Interviewer: The target is the ribonuclease P protein component from Chloroflexota: MKLSRSQMMCRPSDFEEIFSQGSRYSCSIMTIWIKPNPNVPTKIGFSVNRKIGNSVNRNLVRRRLRESLRKLMPDQGWTLFISAKPIIVKRTFNQILSDLKNILFSHGVSL

The starting minibinder is: GLSPSTKRLVKAFAAYMEQADPDHPWDELAEELLRAESPEEVEAILERFIAKNYPPGAETRMPRAEVERAKRDLLRRVFAQ

Modelled complex:
Amino acid sequence: MKLSRSQMMCRPSDFEEIFSQGSRYSCSIMTIWIKPNPNVPTKIGFSVNRKIGNSVNRNLVRRRLRESLRKLMPDQGWTLFISAKPIIVKRTFNQILSDLKNILFSHGVSL
Amino acid sequence: GLSPSTKRLVKAFAAYMEQADPDHPWDELAEELLRAESPEEVEAILERFIAKNYPPGAETRMPRAEVERAKRDLLRRVFAQ
Repeated sequence: MKLSRSQMMCRPSDFEEIFSQGSRYSCSIMTIWIKPNPNVPTKIGFSVNRKIGNSVNRNLVRRRLRESLRKLMPDQGWTLFISAKPIIVKRTFNQILSDLKNILFSHGVSL
Repeated sequence: GLSPSTKRLVKAFAAYMEQADPDHPWDELAEELLRAESPEEVEAILERFIAKNYPPGAETRMPRAEVERAKRDLLRRVFAQ
């Protein structure tokens, strides 16, 4: 199931909050900021910029990240921002999902 | 160079604008802004970016007036640092 529009970061303050208060973690394919946000819907943001590739590749990366987070994230309690690195286009969906799962679960995310 | 708190404001601004109006090179703007050495340079970089990417009569997802408002809000906070 796709993440709803209400679960997308859409206010300038959302981005300021996650960058100032979130725990930052980086792996070879992405940097992640994550913050607990109890009793509110989980909110997600992505940066998949033009250095990643053409629009087709960027849309594929966004789709894979959304699909991974739909499988891994609870409906409530988190704010998450992901900045993709260019090498992510060389990874399979299962590799992206595995990397995300390891990071998220090590930071206390569980369904 | 800019303080860590100012760098966080710049990053947040670029991330927000990328989601609100993804058809412009906000990642390139962010890289240039993070190299700025003063709030005055941040202002100059923003003004050049808007002039280039939001010329009069352009059809853009975010109108120039909204981009100018977002710029003013960012600069108010950058100069307050």

Designer: All structures and binding effects here are predicted by a model, and none is an experimental finding.

Interviewer: The first round is A12->W + A15->F + Q19->N. What do the original residues touch?

Designer: All sit on the binder's helix 1, against target F15. A12 also meets target E16 and F19, A15 meets target F19 and F81, and Q19 hydrogen-bonds to the backbone of target M9. The variant is predicted to bind worse, with no reliable placement. Aromatic rings may not fit where the alanines sit.

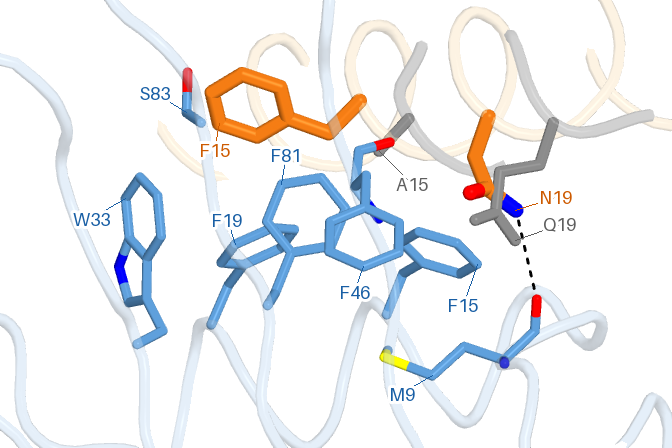
Q19->N and A15->F near target M9, F15, F19 and F81, with old side chains gray, new ones orange and target residues blue. In every panel, a dashed line is a polar contact in that particular model; some don't hold up in repeat predictions, and the text doesn't count them.

Interviewer: What about D27->M + R77->K? D27 rests on target N49, and R77 forms a salt bridge with target E16.

Designer: Predicted binding is essentially unchanged. M27 only grazes the target, while lysine keeps the positive charge and the bridge. The starting design remains the current lead.

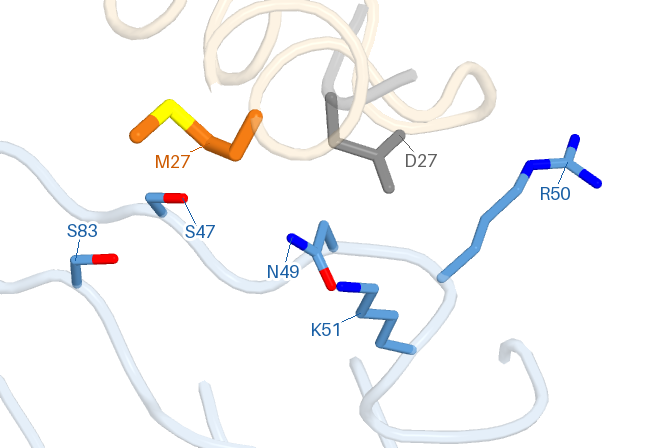
D27->M near target S47, N49 and R50.

Interviewer: Next is A12->W + E18->W + R77->N. Besides the alanine and the salt bridge, this changes E18, which hydrogen-bonds to target S47 and the V48 backbone.

Designer: It is predicted to bind far worse, and its position is uncertain. Added bulk and lost polar pairings could both contribute.

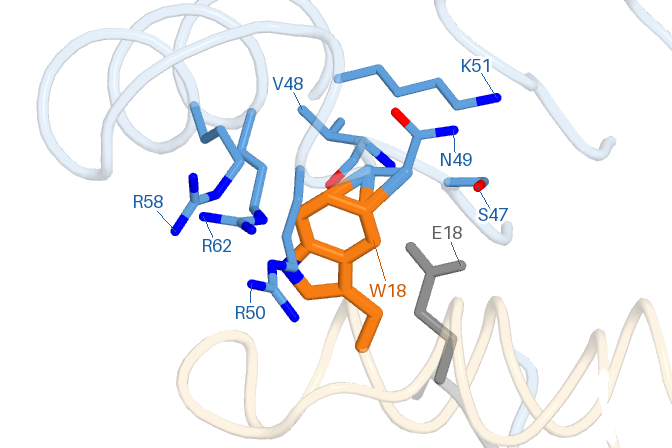
E18->W near target S47, V48 and N49.

Interviewer: And K11->R + A12->Q + E18->M, where K11 lies against target F19?

Designer: Predicted binding is sharply reduced, again without a trustworthy pose. Glutamine may crowd position 12, and methionine cannot reproduce E18's hydrogen bonds, but neither effect is isolated.

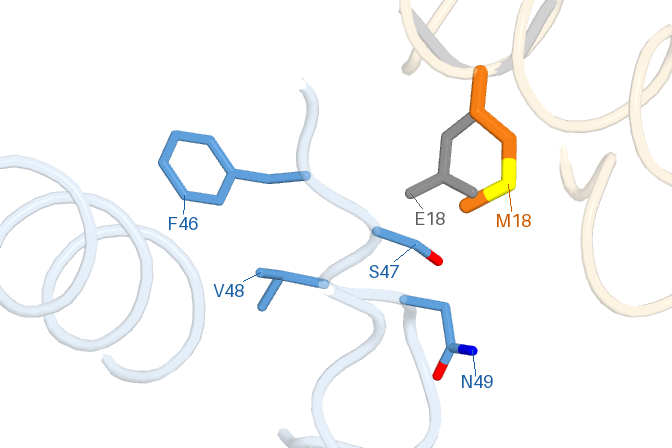
E18->M, overlaid on the earlier design's pose, near target F46, S47, V48 and N49.

Interviewer: How does L9->A + A15->S + D27->W fare? L9 brushes target E16, A15 sits among the target's phenylalanines, and D27 meets target N49.

Designer: This one is predicted to bind worse. No dependable structure emerges, though a serine hydroxyl might be poorly suited to those nonpolar rings.

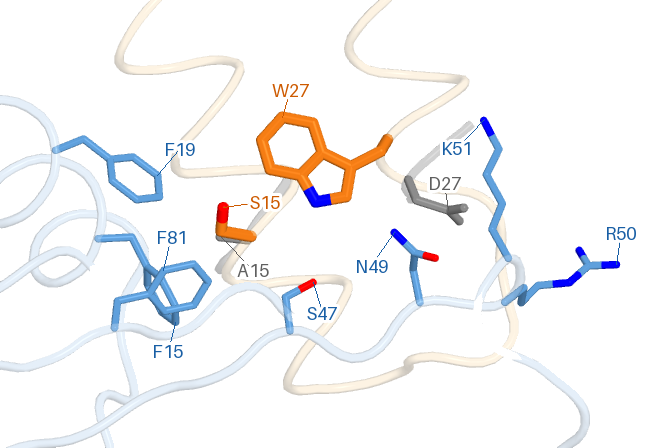
A15->S and D27->W near target F15, F19, N49 and F81.

Interviewer: Then comes Q19->M + P25->G + D27->G. Q19 contacts target M9 and F15, the loop residue P25 skims target R50, and D27 touches target N49.

Designer: Predicted binding is improved, making this the current lead. M19 lies against target F15, G45 and F46, a site that plausibly prefers a flexible nonpolar chain. The glycines make little contact but may let the loop settle: binder D23 gains a salt bridge to target R62, and binder E28 reaches target N49 and R50. E18 loses its hydrogen bonds. The three substitutions share the credit.

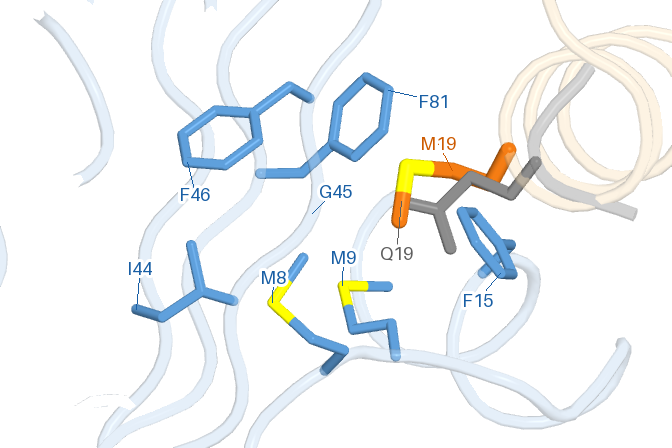
Q19->M near target M9, F15, G45 and F46.

Interviewer: From there, what of A12->V + Y16->F + D23->Q? A12 faces target F15, E16 and F19, Y16 covers target R11, P12 and F15, and D23 pairs with target R58 and R62.

Designer: The variant is predicted to bind much worse and cannot be placed reliably. Branched valine may be too wide, and glutamine gives up the charge that attracts those arginines.

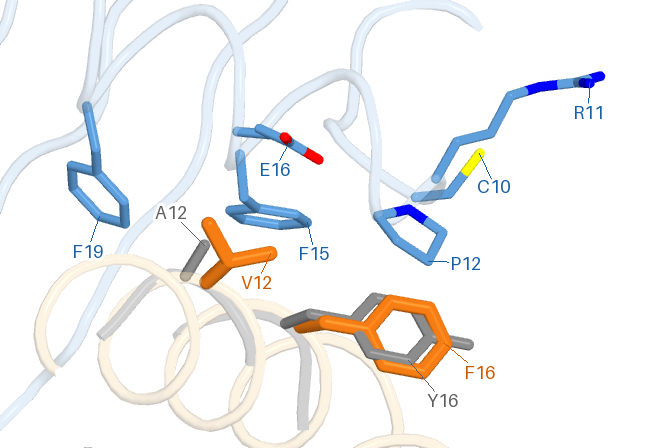
Y16->F and A12->V near target R11, P12, F15, E16 and F19.

Interviewer: Now A12->Y + E18->K + G25->D. A12 is closely packed, whereas E18 now only skirts target S47 through N49 and R62, and G25 grazes target R50.

Designer: Predicted binding falls steeply, with no credible pose. Every replacement of A12 so far is larger, which suggests limited room, although each comes with other changes.

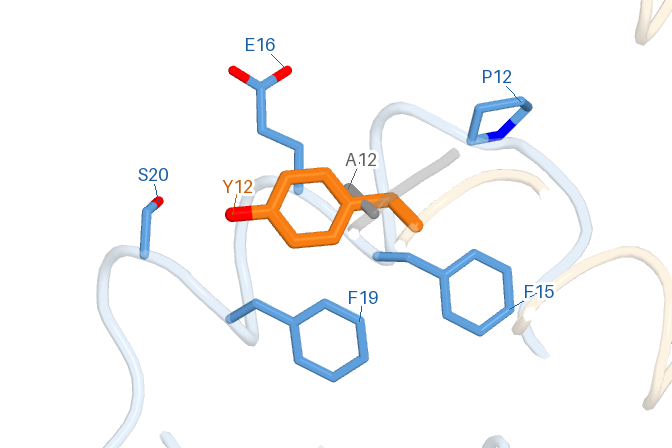
A12->Y near target P12, F15, E16 and F19.

Interviewer: What happens with K11->R + M62->K? K11 leans on target F19, and the binder's M62 has no lasting contact.

Designer: The pair is predicted to bind better and becomes the current lead. R11 reaches target W33 as well as F19, and arginine's flat, charged end suits aromatic rings. K62 stays off the interface, and E18 regains contact with target S47. In hindsight, arginine is probably not the problem in round four.

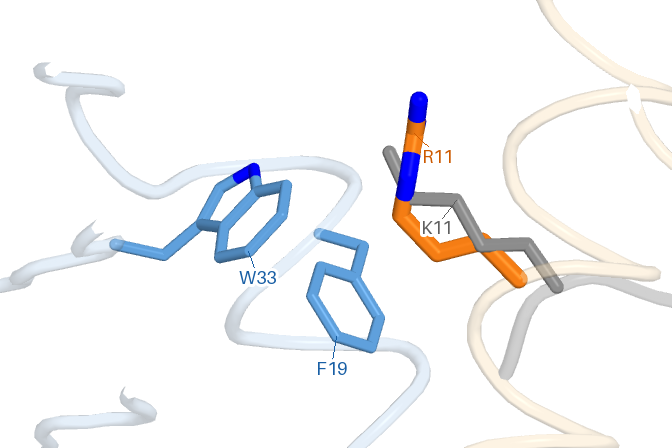
K11->R beside target F19 and W33.

Interviewer: Next, R11->L + N53->D changes that arginine on the target's rings and an asparagine that just reaches target R50.

Designer: Predicted binding holds about level. L11 keeps target F19 but loses W33, while D53 forms a salt bridge with target R50. The loss and gain may cancel, and neither substitution is kept.

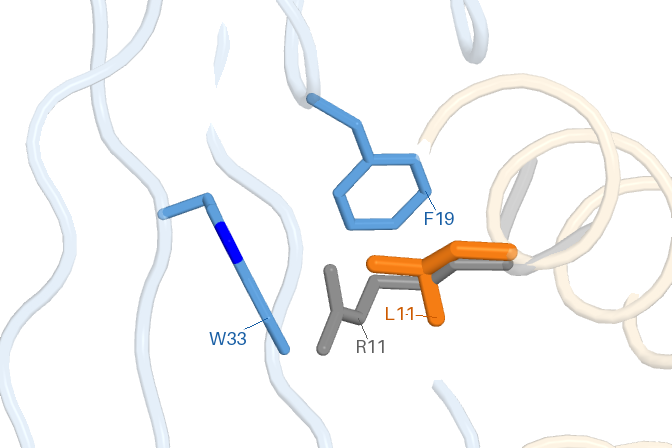
R11->L beside target F19 and W33.

Interviewer: And D23->Y + E28->S + E31->K? D23 bridges to target R58 and R62, E28 to target R50 while lying along N49 and K51, and E31 to target K51.

Designer: Predicted binding is greatly reduced. Y23 and S28 hydrogen-bond to target R50, but the salt bridges are gone, and K31 puts a positive charge beside target K51. This basic surface appears to need acidic partners.

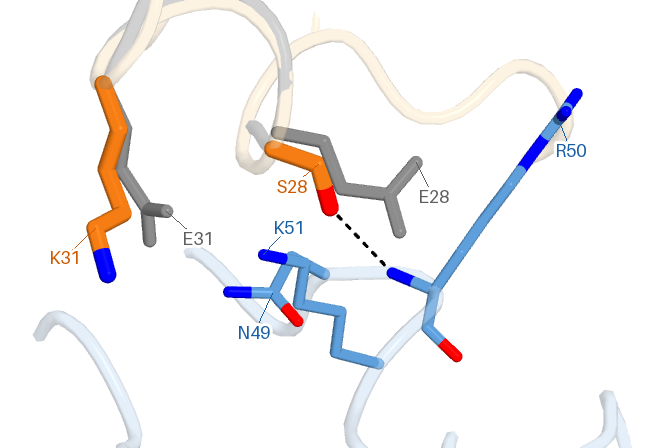
E28->S and E31->K near target N49, R50 and K51.

Interviewer: What about D23->E + G27->L? D23 holds those target arginines, and G27 hardly meets target S47 and N49.

Designer: It is predicted to bind far worse. E23 keeps the bridges and L27 rests on target S47, yet binder R11 loses target W33 and binder E18 loses target S47. The longer side chains may nudge the binder out of position, though the contacts don't fully explain so large a drop.

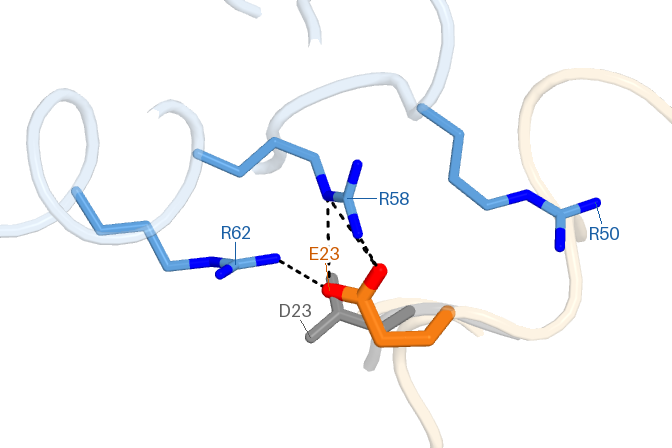
D23->E near target R50, R58 and R62.

Interviewer: Then R8->N + M17->F + E18->Q, all on helix 1. R8 lies on target F19 and S20, M17 makes no regular contact, and E18 touches target S47.

Designer: Predicted binding improves, and this is now the current lead. N8 retains target S20, and F17 stays clear of the target. Q18 keeps target S47 and hydrogen-bonds to the backbone of target V48. An amide can both donate and accept such bonds, which may help, but its share is unknown.

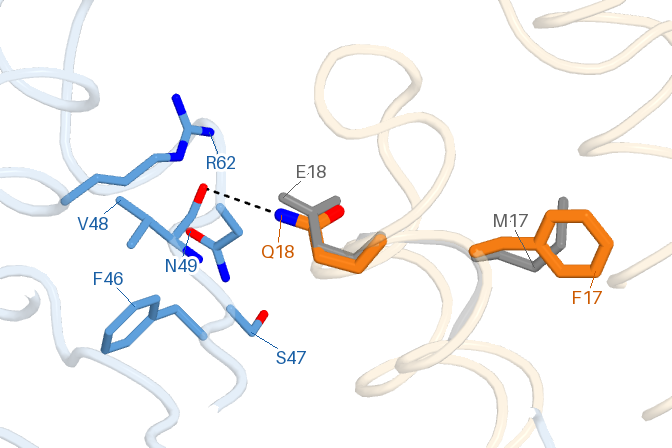
E18->Q and M17->F, with target S47, V48 and N49.

Interviewer: How about P4->E + R61->S, where neither original residue consistently touches the target?

Designer: Predicted binding is much the same, so the current lead stands. The new residues also stay out of contact, despite small shifts around target F19 and W33.

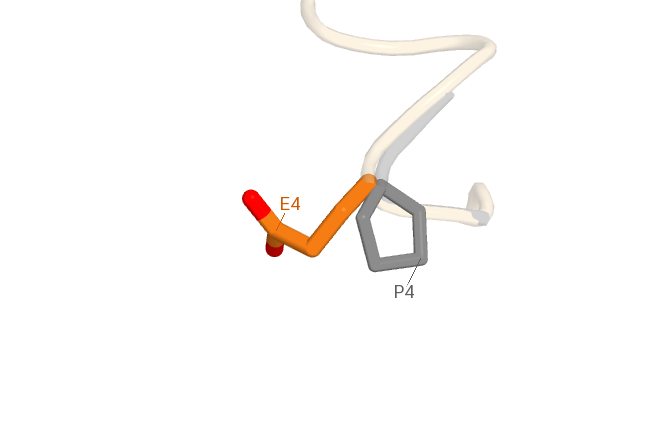
P4->E, with no target residue close enough to draw.

Interviewer: And T6->A + A20->Q + H24->L? T6 and A20 lack steady contacts, and H24, in the loop, brushes target R50.

Designer: This design is predicted to bind better and takes over as the current lead. A6 and Q20 remain off the interface. The backbones of binder L24 and P22 hydrogen-bond to target R50 and R62 respectively, while Q18 loses its bond to target V48 and E28 its salt bridge to target R50. A better-seated loop is one possible explanation.

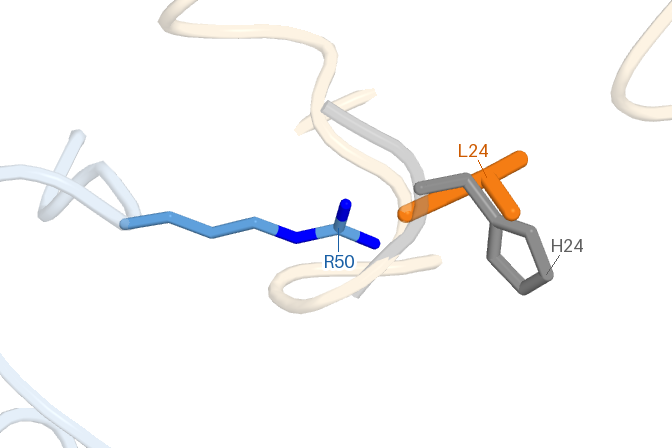
H24->L beside target R50.

Interviewer: Next is R11->Q + A12->D + E31->S. R11 covers target F19 and W33, A12 meets target F15 and E16, and E31 engages target N49 and K51.

Designer: Predicted binding is heavily reduced, and the placement is unreliable. Aspartate would put a negative charge beside target E16, and serine cannot form the bridge to target K51, so several causes are plausible.

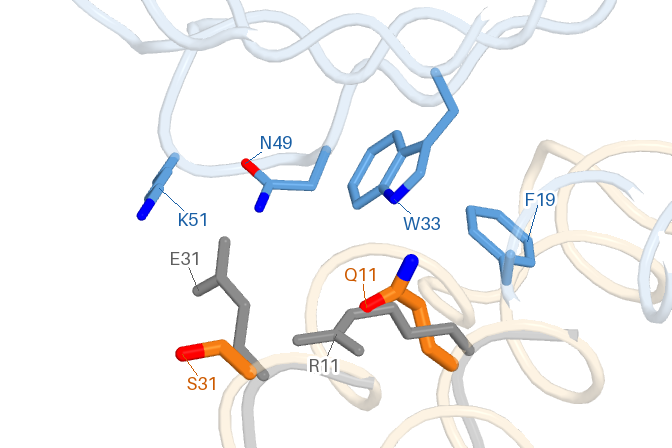
R11->Q and E31->S, overlaid on the earlier design's pose, near target F19, W33, N49 and K51.

Interviewer: What of N8->R + M19->S + G27->D? N8 now touches target F19 and bonds to its backbone, M19 lies on target F15, G45 and F46, and G27 grazes target S47 and N49.

Designer: It is predicted to bind much worse, and the binder shifts. R8 finds no stable partner, and S19 bonds through its backbone to target R62 but loses target G45 and F46. D27 gains a bridge to target R50 as D23 loses one to target R58. Losing methionine's nonpolar packing may be a main cause.

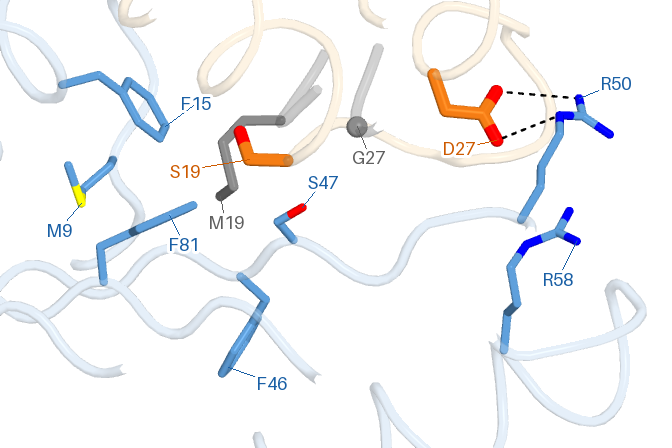
M19->S and G27->D near target F15, F46, R50 and R58.

Interviewer: And V10->L + F79->R, at positions with no persistent target contact?

Designer: There is little change in predicted binding. Neither new side chain engages the target, which probably explains it, and neither is carried forward.

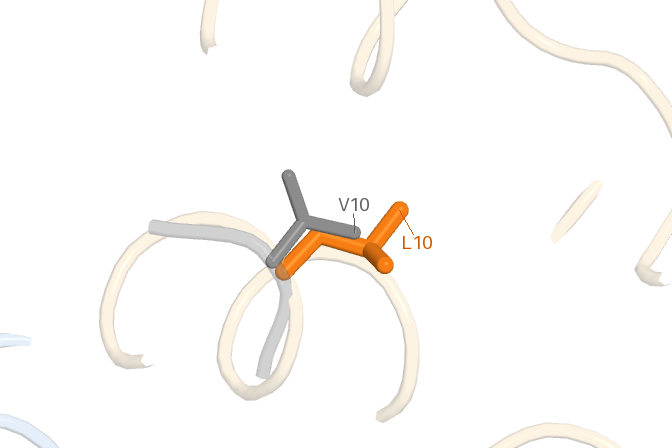
V10->L, with no target residue within drawing range.

Interviewer: What about L29->A + S38->T + E59->R? These also sit away from the interface.

Designer: Predicted binding stays roughly where it is. The replacements remain out of contact, and the current lead holds.

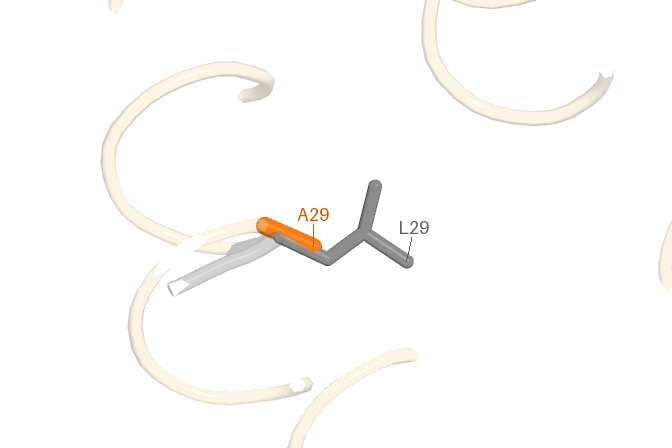
L29->A, with no target residue nearby to show.

Interviewer: Which design comes out best overall?

Designer: The one from round fifteen, which also carries the substitutions of rounds six, nine and thirteen. It is predicted to bind far better than the start, with a confidently modelled interface: GLSPSAKNLVRAFAAYFQMQDPDLGWGELAEELLRAESPEEVEAILERFIAKNYPPGAETRKPRAEVERAKRDLLRRVFAQ

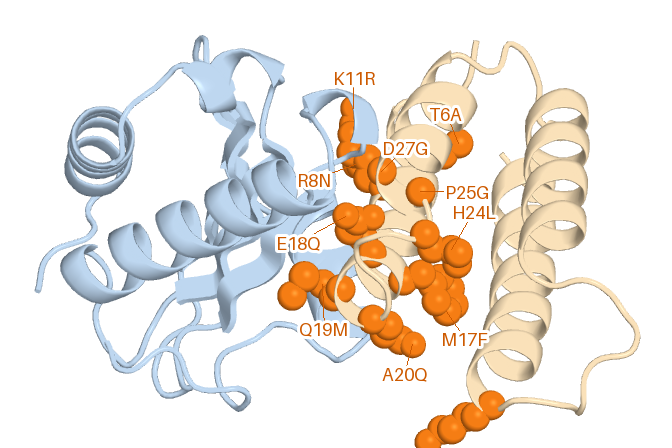
The final complex, with the target pale blue, the binder pale orange and side chains that differ from the start as orange spheres.

Interviewer: So what does this target want from a binder?

Designer: The predictions favor a helix fitted closely to its aromatic patch. That means alanines at binder positions 12 and 15 against the target's phenylalanines, methionine at 19 reaching target G45 and F46, and arginine at 11 across target F19 and W33. Binder N8, Y16 and Q18 line the edges, and a positive residue at 77 pairs with target E16.

Beside that patch, they favor acidic partners for the basic surface: binder D23 for target R58 and R62, and binder E31 for target K51. Binder E28 and the backbone of positions 22 to 24 add hydrogen bonds, and the best design has glycines at 25 and 27.

They disfavor enlarging either alanine, putting serine at 15 or 19, replacing D23 even with glutamate, and facing target K51 with a positive charge. Since substitutions always come in groups, each single-position preference remains an inference.